The target is a ferroxidase from Steinernema, possibly a single domain of it, with the sequence MLAATSRLVLRAVQPTLLRSSASAGPSRAYSIATSTDKPTVIQFEKQCEDSLHRITDYLDTFPEWLDCHTEFDINFAMGVITAKISPEVGTYVINKQSPNLQIWLSSPKSGPKRYDLVGNKWVYSHDNVSLDELLTKELRSIYKTDKIDFTEHI

The starting design is a 68-residue minibinder with the sequence DEKEEFKRIVEYLFSIVDKYPDNFSPETAEDLYEMLRSLREEVDHSDNYTQPFIELNFIRSYLKEVIQ

In silico complex, binder last:
């Protein structure tokens, strides 16, 4: 029912017009590097790789101190983290999206989100919640603990 | 041939998002549209489809779960 009440919004957001104006992105309409927090490609690549490695490393520790499912498995390859939590919870996918200078998340709890690099944080523009905050909240809920904290692992 | 398969899947997934508007919040729908639009644009400028197919397949799996 939630999506039904936003039917008009979906028509207004339906990207037929946005897709016709989508040339702004690929055409480098916003290629101007200013003090407004747009990263360069080099800054993005470095920060994204560092973040994905830190996330992977932290998740890899979870079996040592949390009650992880026997199928818990973390894989990081080609800019993609695949974090299988359990058959019941599902799999987080966190991947580098270099053309957009973004990290993309597919969360089994909250669905897809696109994160922009703002300063030293990965931020979701719709609610300004950072990737580390979202992962912290969701994984704390999954493992029923307050000991998980991605703040220093992002 | 990989390019044409990729393009076919992208357009199919767009159609799924359009067909089932009640299954997504407006924010999720916007993210899906922008992800698919970006993937569509990327295929025209890429000779390697491995990473784009990984991303596309994750979106496809998500949509299958949401629309039953």
């Amino acid at each position: 029912m939630l999506a039904a009440t936003s039917r008009l919004v979906l028509r207004a957001v339906q990207p037929t017009l946005l897709r016709s104006s989508a040339s702004a992105g690929p055409s480098r309409a916003y290629s101007i590097a200013t003090s407004t927090d747009k990263p360069t490609v080099i800054q993005f690549e470095k920060q994204c790789e560092d973040s994905l490695h830190r996330i992977t490393d932290y998740l890899d520790t979870f079996p040592e101190w949390l009650d992880c499912h026997t199928e818990f498995d973390i894989n990081f390859a080609m800019g993609v983290i695949t974090a299988k939590i359990s058959p019941e919870v599902g799999t987080y996918v966190i991947n580098k999206q270099s053309p957009n200078l973004q990290i993309w998340l597919s969360s089994p709890k909250s669905g897809p989100k696109r994160y922009d690099l703002v300063g030293n944080k990965w931020v979701y523009s719709h609610d300004n919640v950072s990737l580390d905050e979202l992962l912290t909240k969701e994984l704390r809920s999954i493992y029923k603990t307050d000991k998980i904290d991605f703040t220093e692992h992002i | 041939d990989e390019k044409e398969e990729f393009k076919r899947i992208v357009e199919y997934l767009f159609s799924i998002v359009d067909k089932y508007p009640d299954n997504f919040s407006p924010e999720t729908a916007e993210d899906l549209y922008e992800m698919l639009r970006s993937l569509r644009e990327e295929v025209d400028h890429s000779d390697n489809y491995t990473q784009p197919f990984i991303e596309l397949n994750f979106i496809r799996s998500y949509l299958k779960e949401v629309i039953q």

The site is mainly a surface of target strands, bearing Val80, Val93, Asn95, Gln97, Trp104, Pro112 and Arg114, bordered by Asn100 in a helix and by Tyr124 and His126 in a loop. The binder meets it with its second and third helices. All structures and outcomes described here come from computation, and none has been measured. Each trial mutates the reference, the best design so far, and is compared with it.

The first trial is D31S. In the binder's second helix, Asp31 forms a salt bridge with target Arg114 and both hydrogen-bonds to and packs against Tyr124. The variant ranks far worse. Ser31 only rests on target Pro112, and the binder shifts: its Ser38 trades a hydrogen bond to Asn100 for one to Gln97, while its Met35 leaves Arg114 and its Leu39 leaves Trp104. A short, neutral serine probably cannot hold this end of the helix in place.

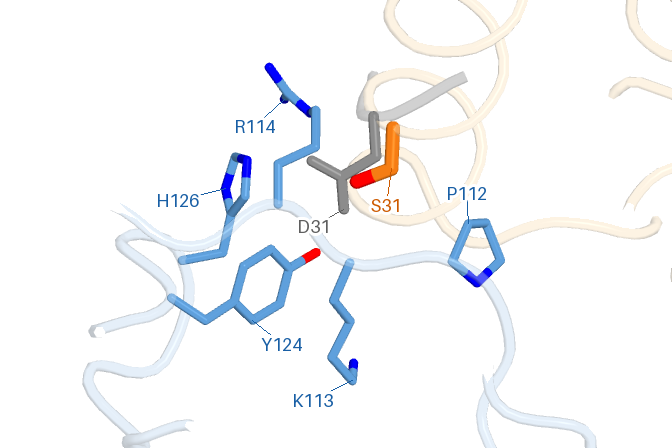
D31S near target Pro112, Arg114 and Tyr124, with the old side chain in gray, the new one in orange and target residues in blue. Dashes in these pictures mark polar contacts in a single prediction; the discussion ignores those that don't recur across predictions.

The second trial combines F24A, A29L, D31N and R37Q. Of these binder residues, only Asp31 has steady partners on the target, Arg114 and Tyr124. This design ranks worse and adopts a different pose. Asn31 keeps the hydrogen bond to Tyr124 and engages Pro112 by packing and a backbone hydrogen bond, but forms no salt bridge; the other new residues make no lasting contact. The missing charge is a plausible cause, although the mutations cannot be separated.

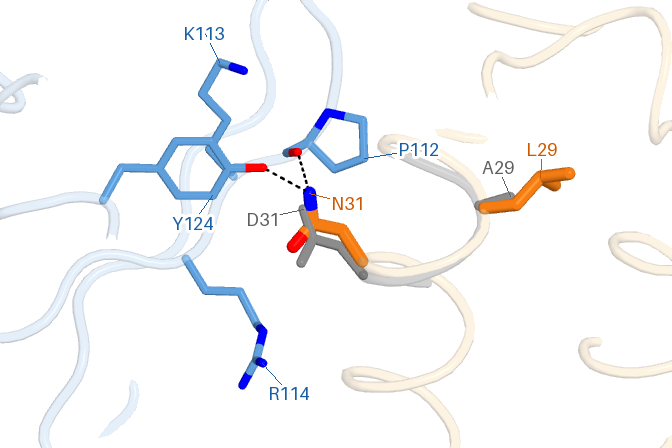
D31N and A29L with target Pro112, Arg114 and Tyr124, the old binder laid onto the new pose.

D18T, D31W, M35Y and Q51D follow together. Asp18, in the first helix, is free of the target, whereas Asp31 holds Arg114 and Tyr124, Met35 lies against Trp104, Pro112, Lys113 and Arg114, and Gln51 hydrogen-bonds to the backbone of Lys96. The result ranks far worse, and no reliable pose is predicted. Two bulky rings on the contact face of one helix may be more than the site can accommodate.

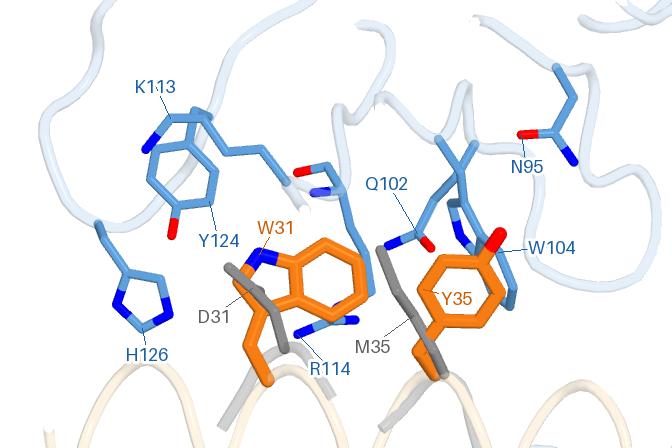
D31W and M35Y laid onto the earlier pose, near target Trp104, Arg114 and Tyr124.

The next trial takes M35Y alone, replacing the methionine that lies between target Trp104 and the stretch from Pro112 to Arg114. It too ranks far worse and cannot be placed with confidence, so this mutation would suffice to explain the preceding result. Methionine is flexible and nonpolar, and presumably follows a contour that the rigid tyrosine ring cannot.

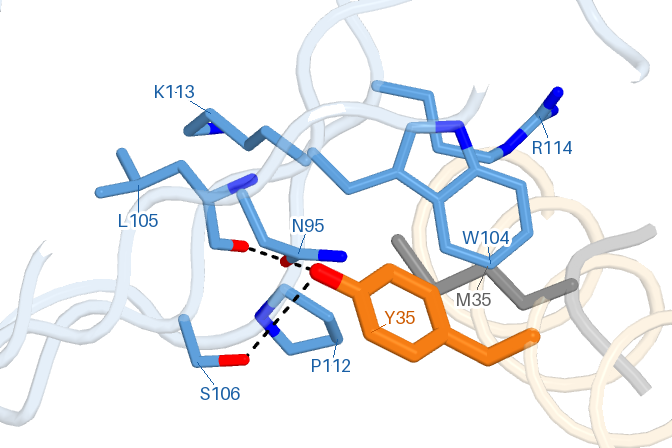
M35Y among target Trp104, Pro112, Lys113 and Arg114.

E30D shortens an acidic side chain in the second helix that hydrogen-bonds to target His126. The variant ranks better and becomes the reference. In a shifted pose, Asp30 retains that bond, packs against His126 and adds a salt bridge to Arg114. The shorter side chain appears to place its carboxylate within reach of both, so that the arginine now pairs with binder Asp30 as well as Asp31.

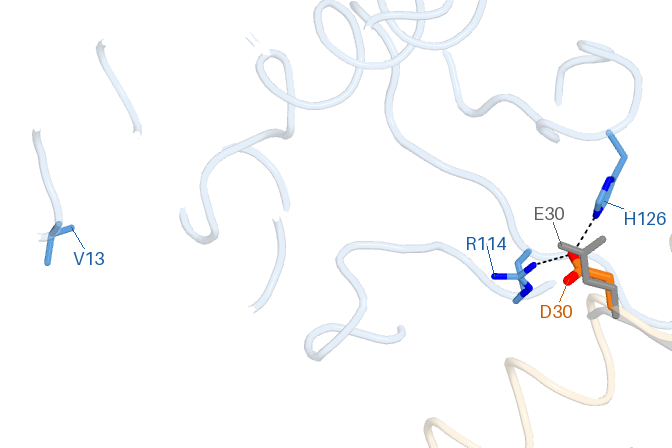
E30D beside target Arg114 and His126.

In the third helix, E55V replaces a glutamate that packs against target Trp104. The design ranks far better, and Val55 is carried forward. It preserves the contact with Trp104 and also touches Asn95. The gain probably comes from putting a compact nonpolar group against the indole, where a carboxylate would be partly shielded from water without a compensating partner.

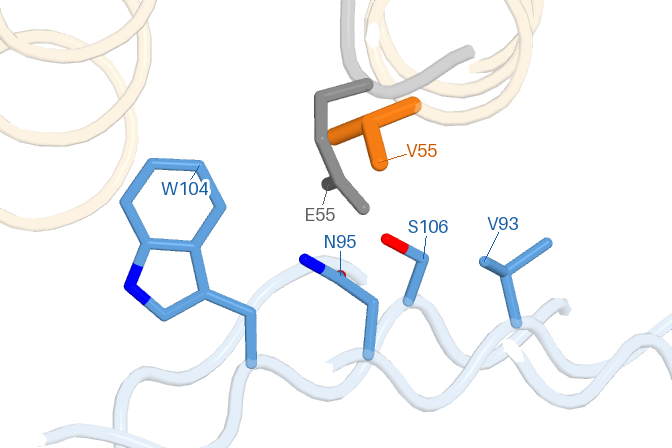
E55V with target Asn95 and Trp104.

Another trial alters the second helix with E27L, D30F, M35Q and E42M. Glu27 rests on target His126, Asp30 engages His126 and Arg114, Met35 packs against Trp104, Pro112 and Arg114, and Glu42 hydrogen-bonds to Gln97. The combination ranks far worse, leaving no dependable pose. It strips acidic groups from beside polar partners and puts an amide at a packing position; any of these changes could contribute.

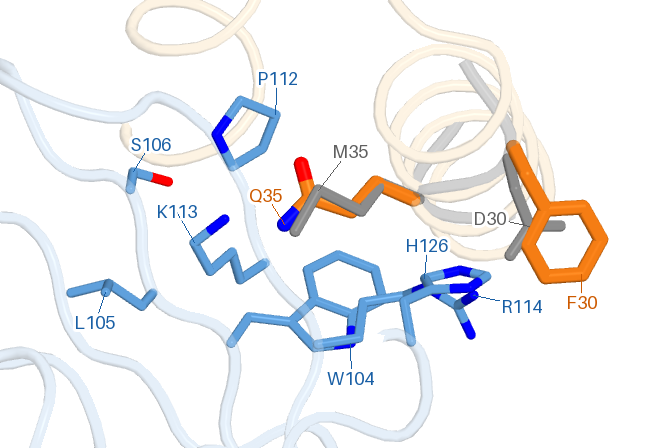
M35Q and D30F laid onto the earlier pose, near target Trp104, Pro112, Arg114 and His126.

R37T, F58A, I59L and Y62F are then introduced together. Arg37 and Ile59 have no steady contact, while in the current reference Phe58 lies on target Ser106, Ser107 and Pro108, and Tyr62 on Gly111 and Pro112. This variant ranks better, and all four mutations enter the reference. Ala58 touches Val93, Leu59 reaches Pro112, Phe62 keeps the contacts of the tyrosine, and Thr37 stays clear of the target. The third helix may now fit the nonpolar surface more closely, but no single mutation can be credited.

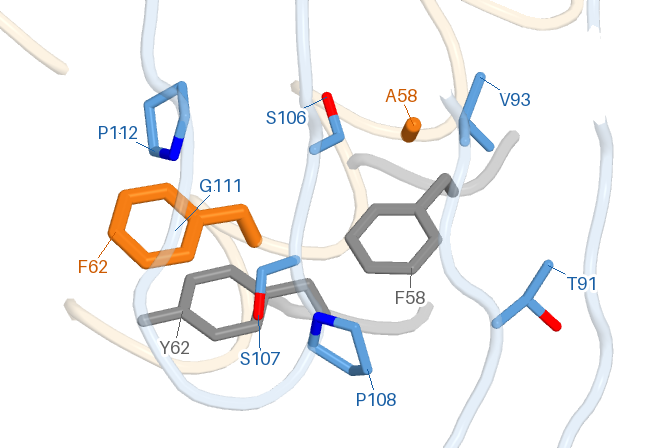
F58A and Y62F near target Val93, Pro108, Gly111 and Pro112.

E27P changes the glutamate that leans on target His126 near the start of the second helix. It ranks far worse. Pro27 packs against Pro112 instead, binder Thr28 loses its own contact there, and Asp30 loses both the salt bridge to Arg114 and the hydrogen bond to His126. The constrained proline backbone may reposition this turn of the helix and pull the aspartate from its partners.

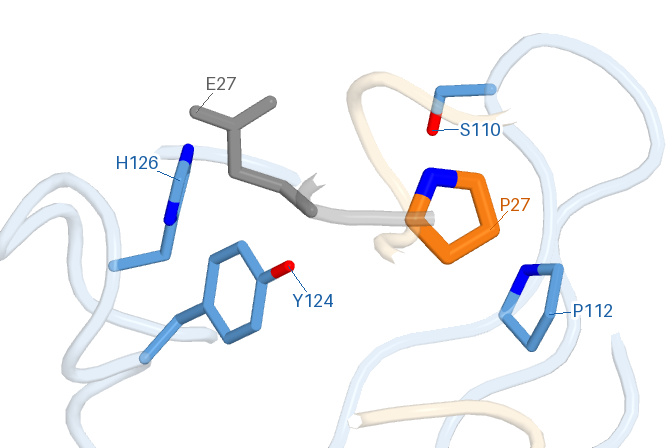
E27P with target Pro112 and His126.

Q51P places a proline in the third helix, where Gln51 now packs against target Met78 and Val80. The ranking is essentially unchanged, and the reference stands. Pro51 makes no steady contact, which suggests that the glutamine's packing contributes little.

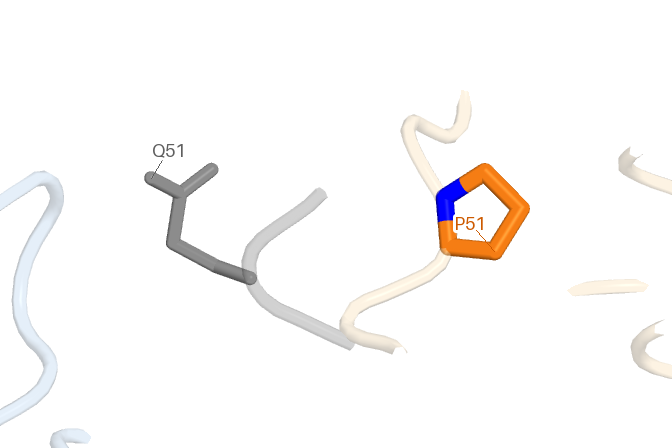
Q51P, with the old binder laid onto the new pose and no target residue close enough to draw.

R40Y replaces an arginine of the second helix that has no regular partner on the target. The variant ranks about level with the reference and is not retained. Although the pose shifts, Tyr40 finds no partner either, so this position seems to lie outside the interface.

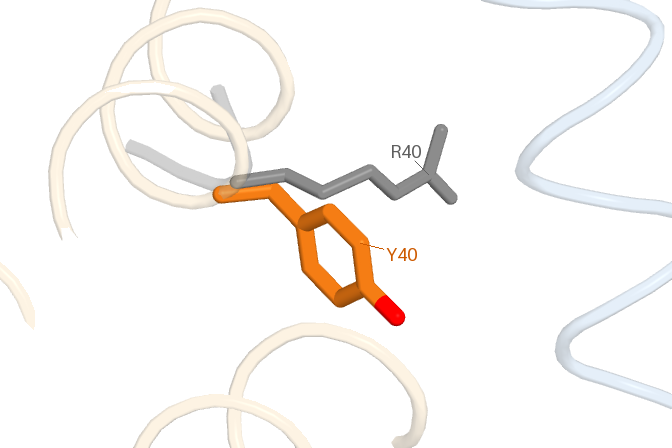
R40Y, with the old binder laid onto the new pose and no target residue near enough to show.

E65K reverses the charge of a third-helix residue that lacks steady target contact. It ranks neither better nor worse and is set aside. Lys65 does hydrogen-bond to the backbone of target Pro108, but a bond from a flexible side chain at the rim may gain little over one to water.

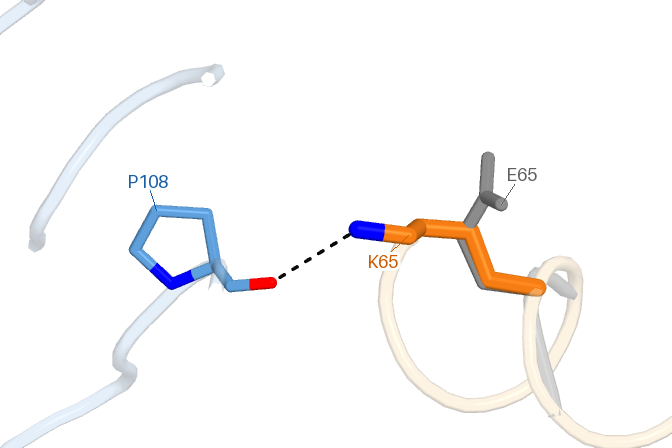
E65K near target Pro108, the old binder laid onto the new pose.

In a binder loop, P21R replaces a proline that does not engage the target. The ranking holds steady, and Pro21 stays. Arg21 also makes no lasting contact, consistent with a position away from the site.

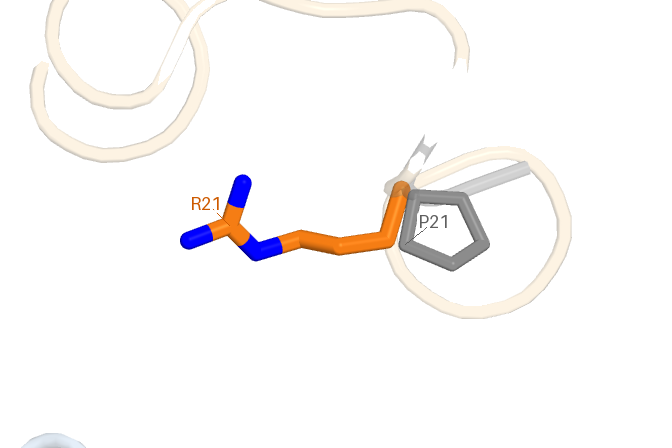
P21R, with the old binder laid onto the new pose and no target residue within drawing distance.

E27D shortens the glutamate resting on target His126. The variant ranks much like the reference, which is kept. Asp27 maintains the packing and adds a hydrogen bond to the histidine, without evident benefit. Since either acid serves, the effect of E27P probably does not reflect a need for glutamate itself.

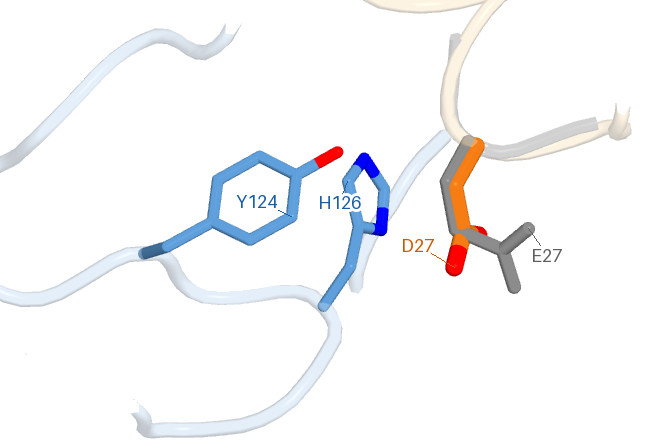
E27D beside target Tyr124 and His126.

A29L, earlier part of a combination, is now tested alone at a second-helix position without steady target contact. It makes no appreciable difference to the ranking and is not adopted. Leu29 gains no partner, so it probably did not drive the loss in the second trial, though the reference has since changed.

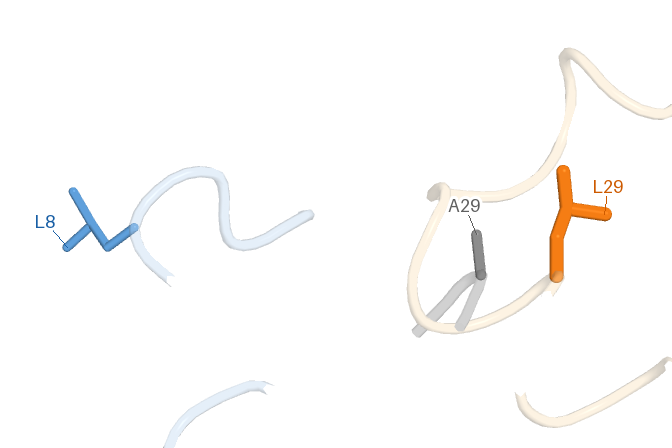
A29L with target Leu8.

The following trial joins E27P, D31N, M35I and L59V. Glu27 touches target His126, Asp31 holds Arg114 and Tyr124, Met35 spans Trp104 and Pro112 to Arg114, and Leu59 packs against Pro112. The design ranks far worse. In a shifted pose, Pro27 still touches His126, and Asn31 hydrogen-bonds to Arg114, Tyr124 and the Pro112 backbone without forming a salt bridge. Ile35 retains only Trp104 and Pro112, Val59 loses contact, and binder Asp30 separates from Arg114 and His126. That separation echoes E27P alone, but the lost charge and reduced packing may also matter.

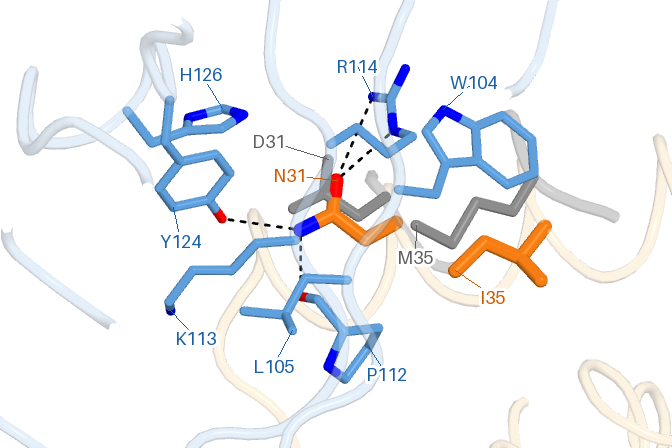
D31N and M35I among target Trp104, Pro112, Arg114 and Tyr124.

Q51E gives a negative charge to the residue lying against target Met78 and Val80. The variant ranks on a par with the reference, so Gln51 remains. Glu51 keeps the same contacts, and binder Ile54 gains one with Thr82. As with proline, the position appears tolerant.

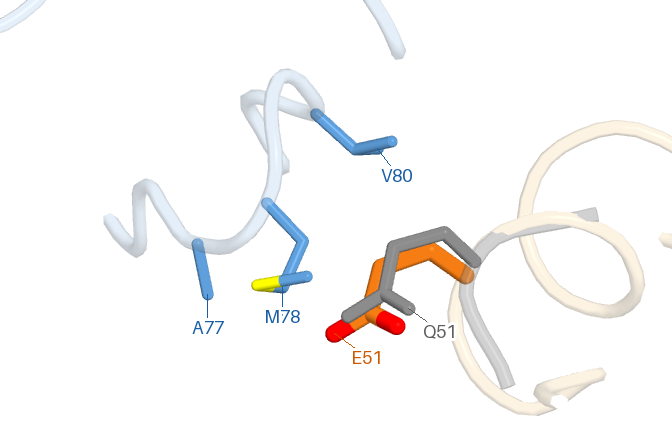
Q51E with target Met78 and Val80.

D31E lengthens the aspartate paired with target Arg114 and Tyr124 while preserving its charge. It ranks far worse. Glu31 keeps the salt bridge, packs against both residues and hydrogen-bonds to the Arg114 backbone, but no longer to Tyr124. Binder Glu27 takes up that bond and Thr50 meets Met78, while Asp30 leaves His126 and Ile54 leaves Val93. Charge alone is evidently insufficient: the extra methylene probably disturbs the geometry of the surrounding polar network.

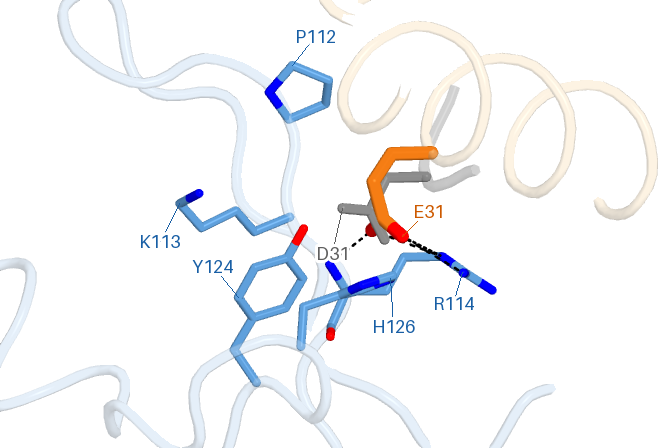
D31E near target Arg114, Tyr124 and His126.

The best design is therefore the product of the eighth trial, carrying E30D, R37T, E55V, F58A, I59L and Y62F. It ranks far better than the starting design and has a confidently predicted interface. Its sequence is DEKEEFKRIVEYLFSIVDKYPDNFSPETADDLYEMLTSLREEVDHSDNYTQPFIVLNALRSFLKEVIQ

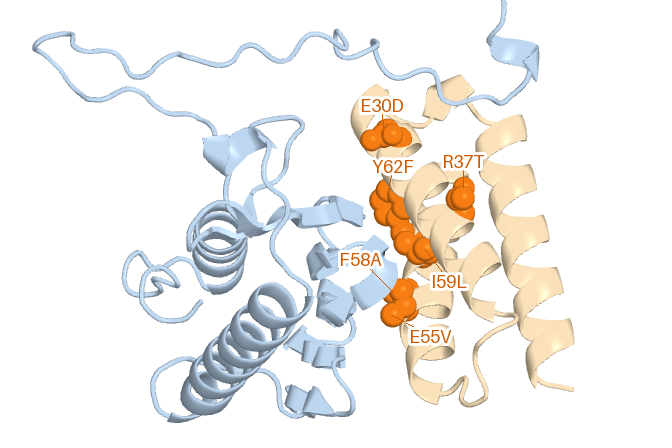
The final complex, with the target in pale blue, the binder in pale orange and side chains that differ from the start as orange spheres.

Against this target, the predictions favor a precise acidic patch beside a nonpolar one. Aspartates at binder positions 30 and 31 share target Arg114, with the former also holding His126 and the latter Tyr124. Flexible Met35 lies between Trp104 and Pro112, and a small nonpolar valine at 55 suits Trp104. Ala58, Leu59 and Phe62 are favored as a group over Val93, Gly111 and Pro112, while binder Ser38 and Glu42 supply hydrogen bonds to Asn100 and Gln97. Positions 21, 29, 40, 51 and 65 tolerate the substitutions tried. The predictions disfavor neutralizing or lengthening Asp31, a tyrosine at 35, a proline at 27 and a glutamate at 55.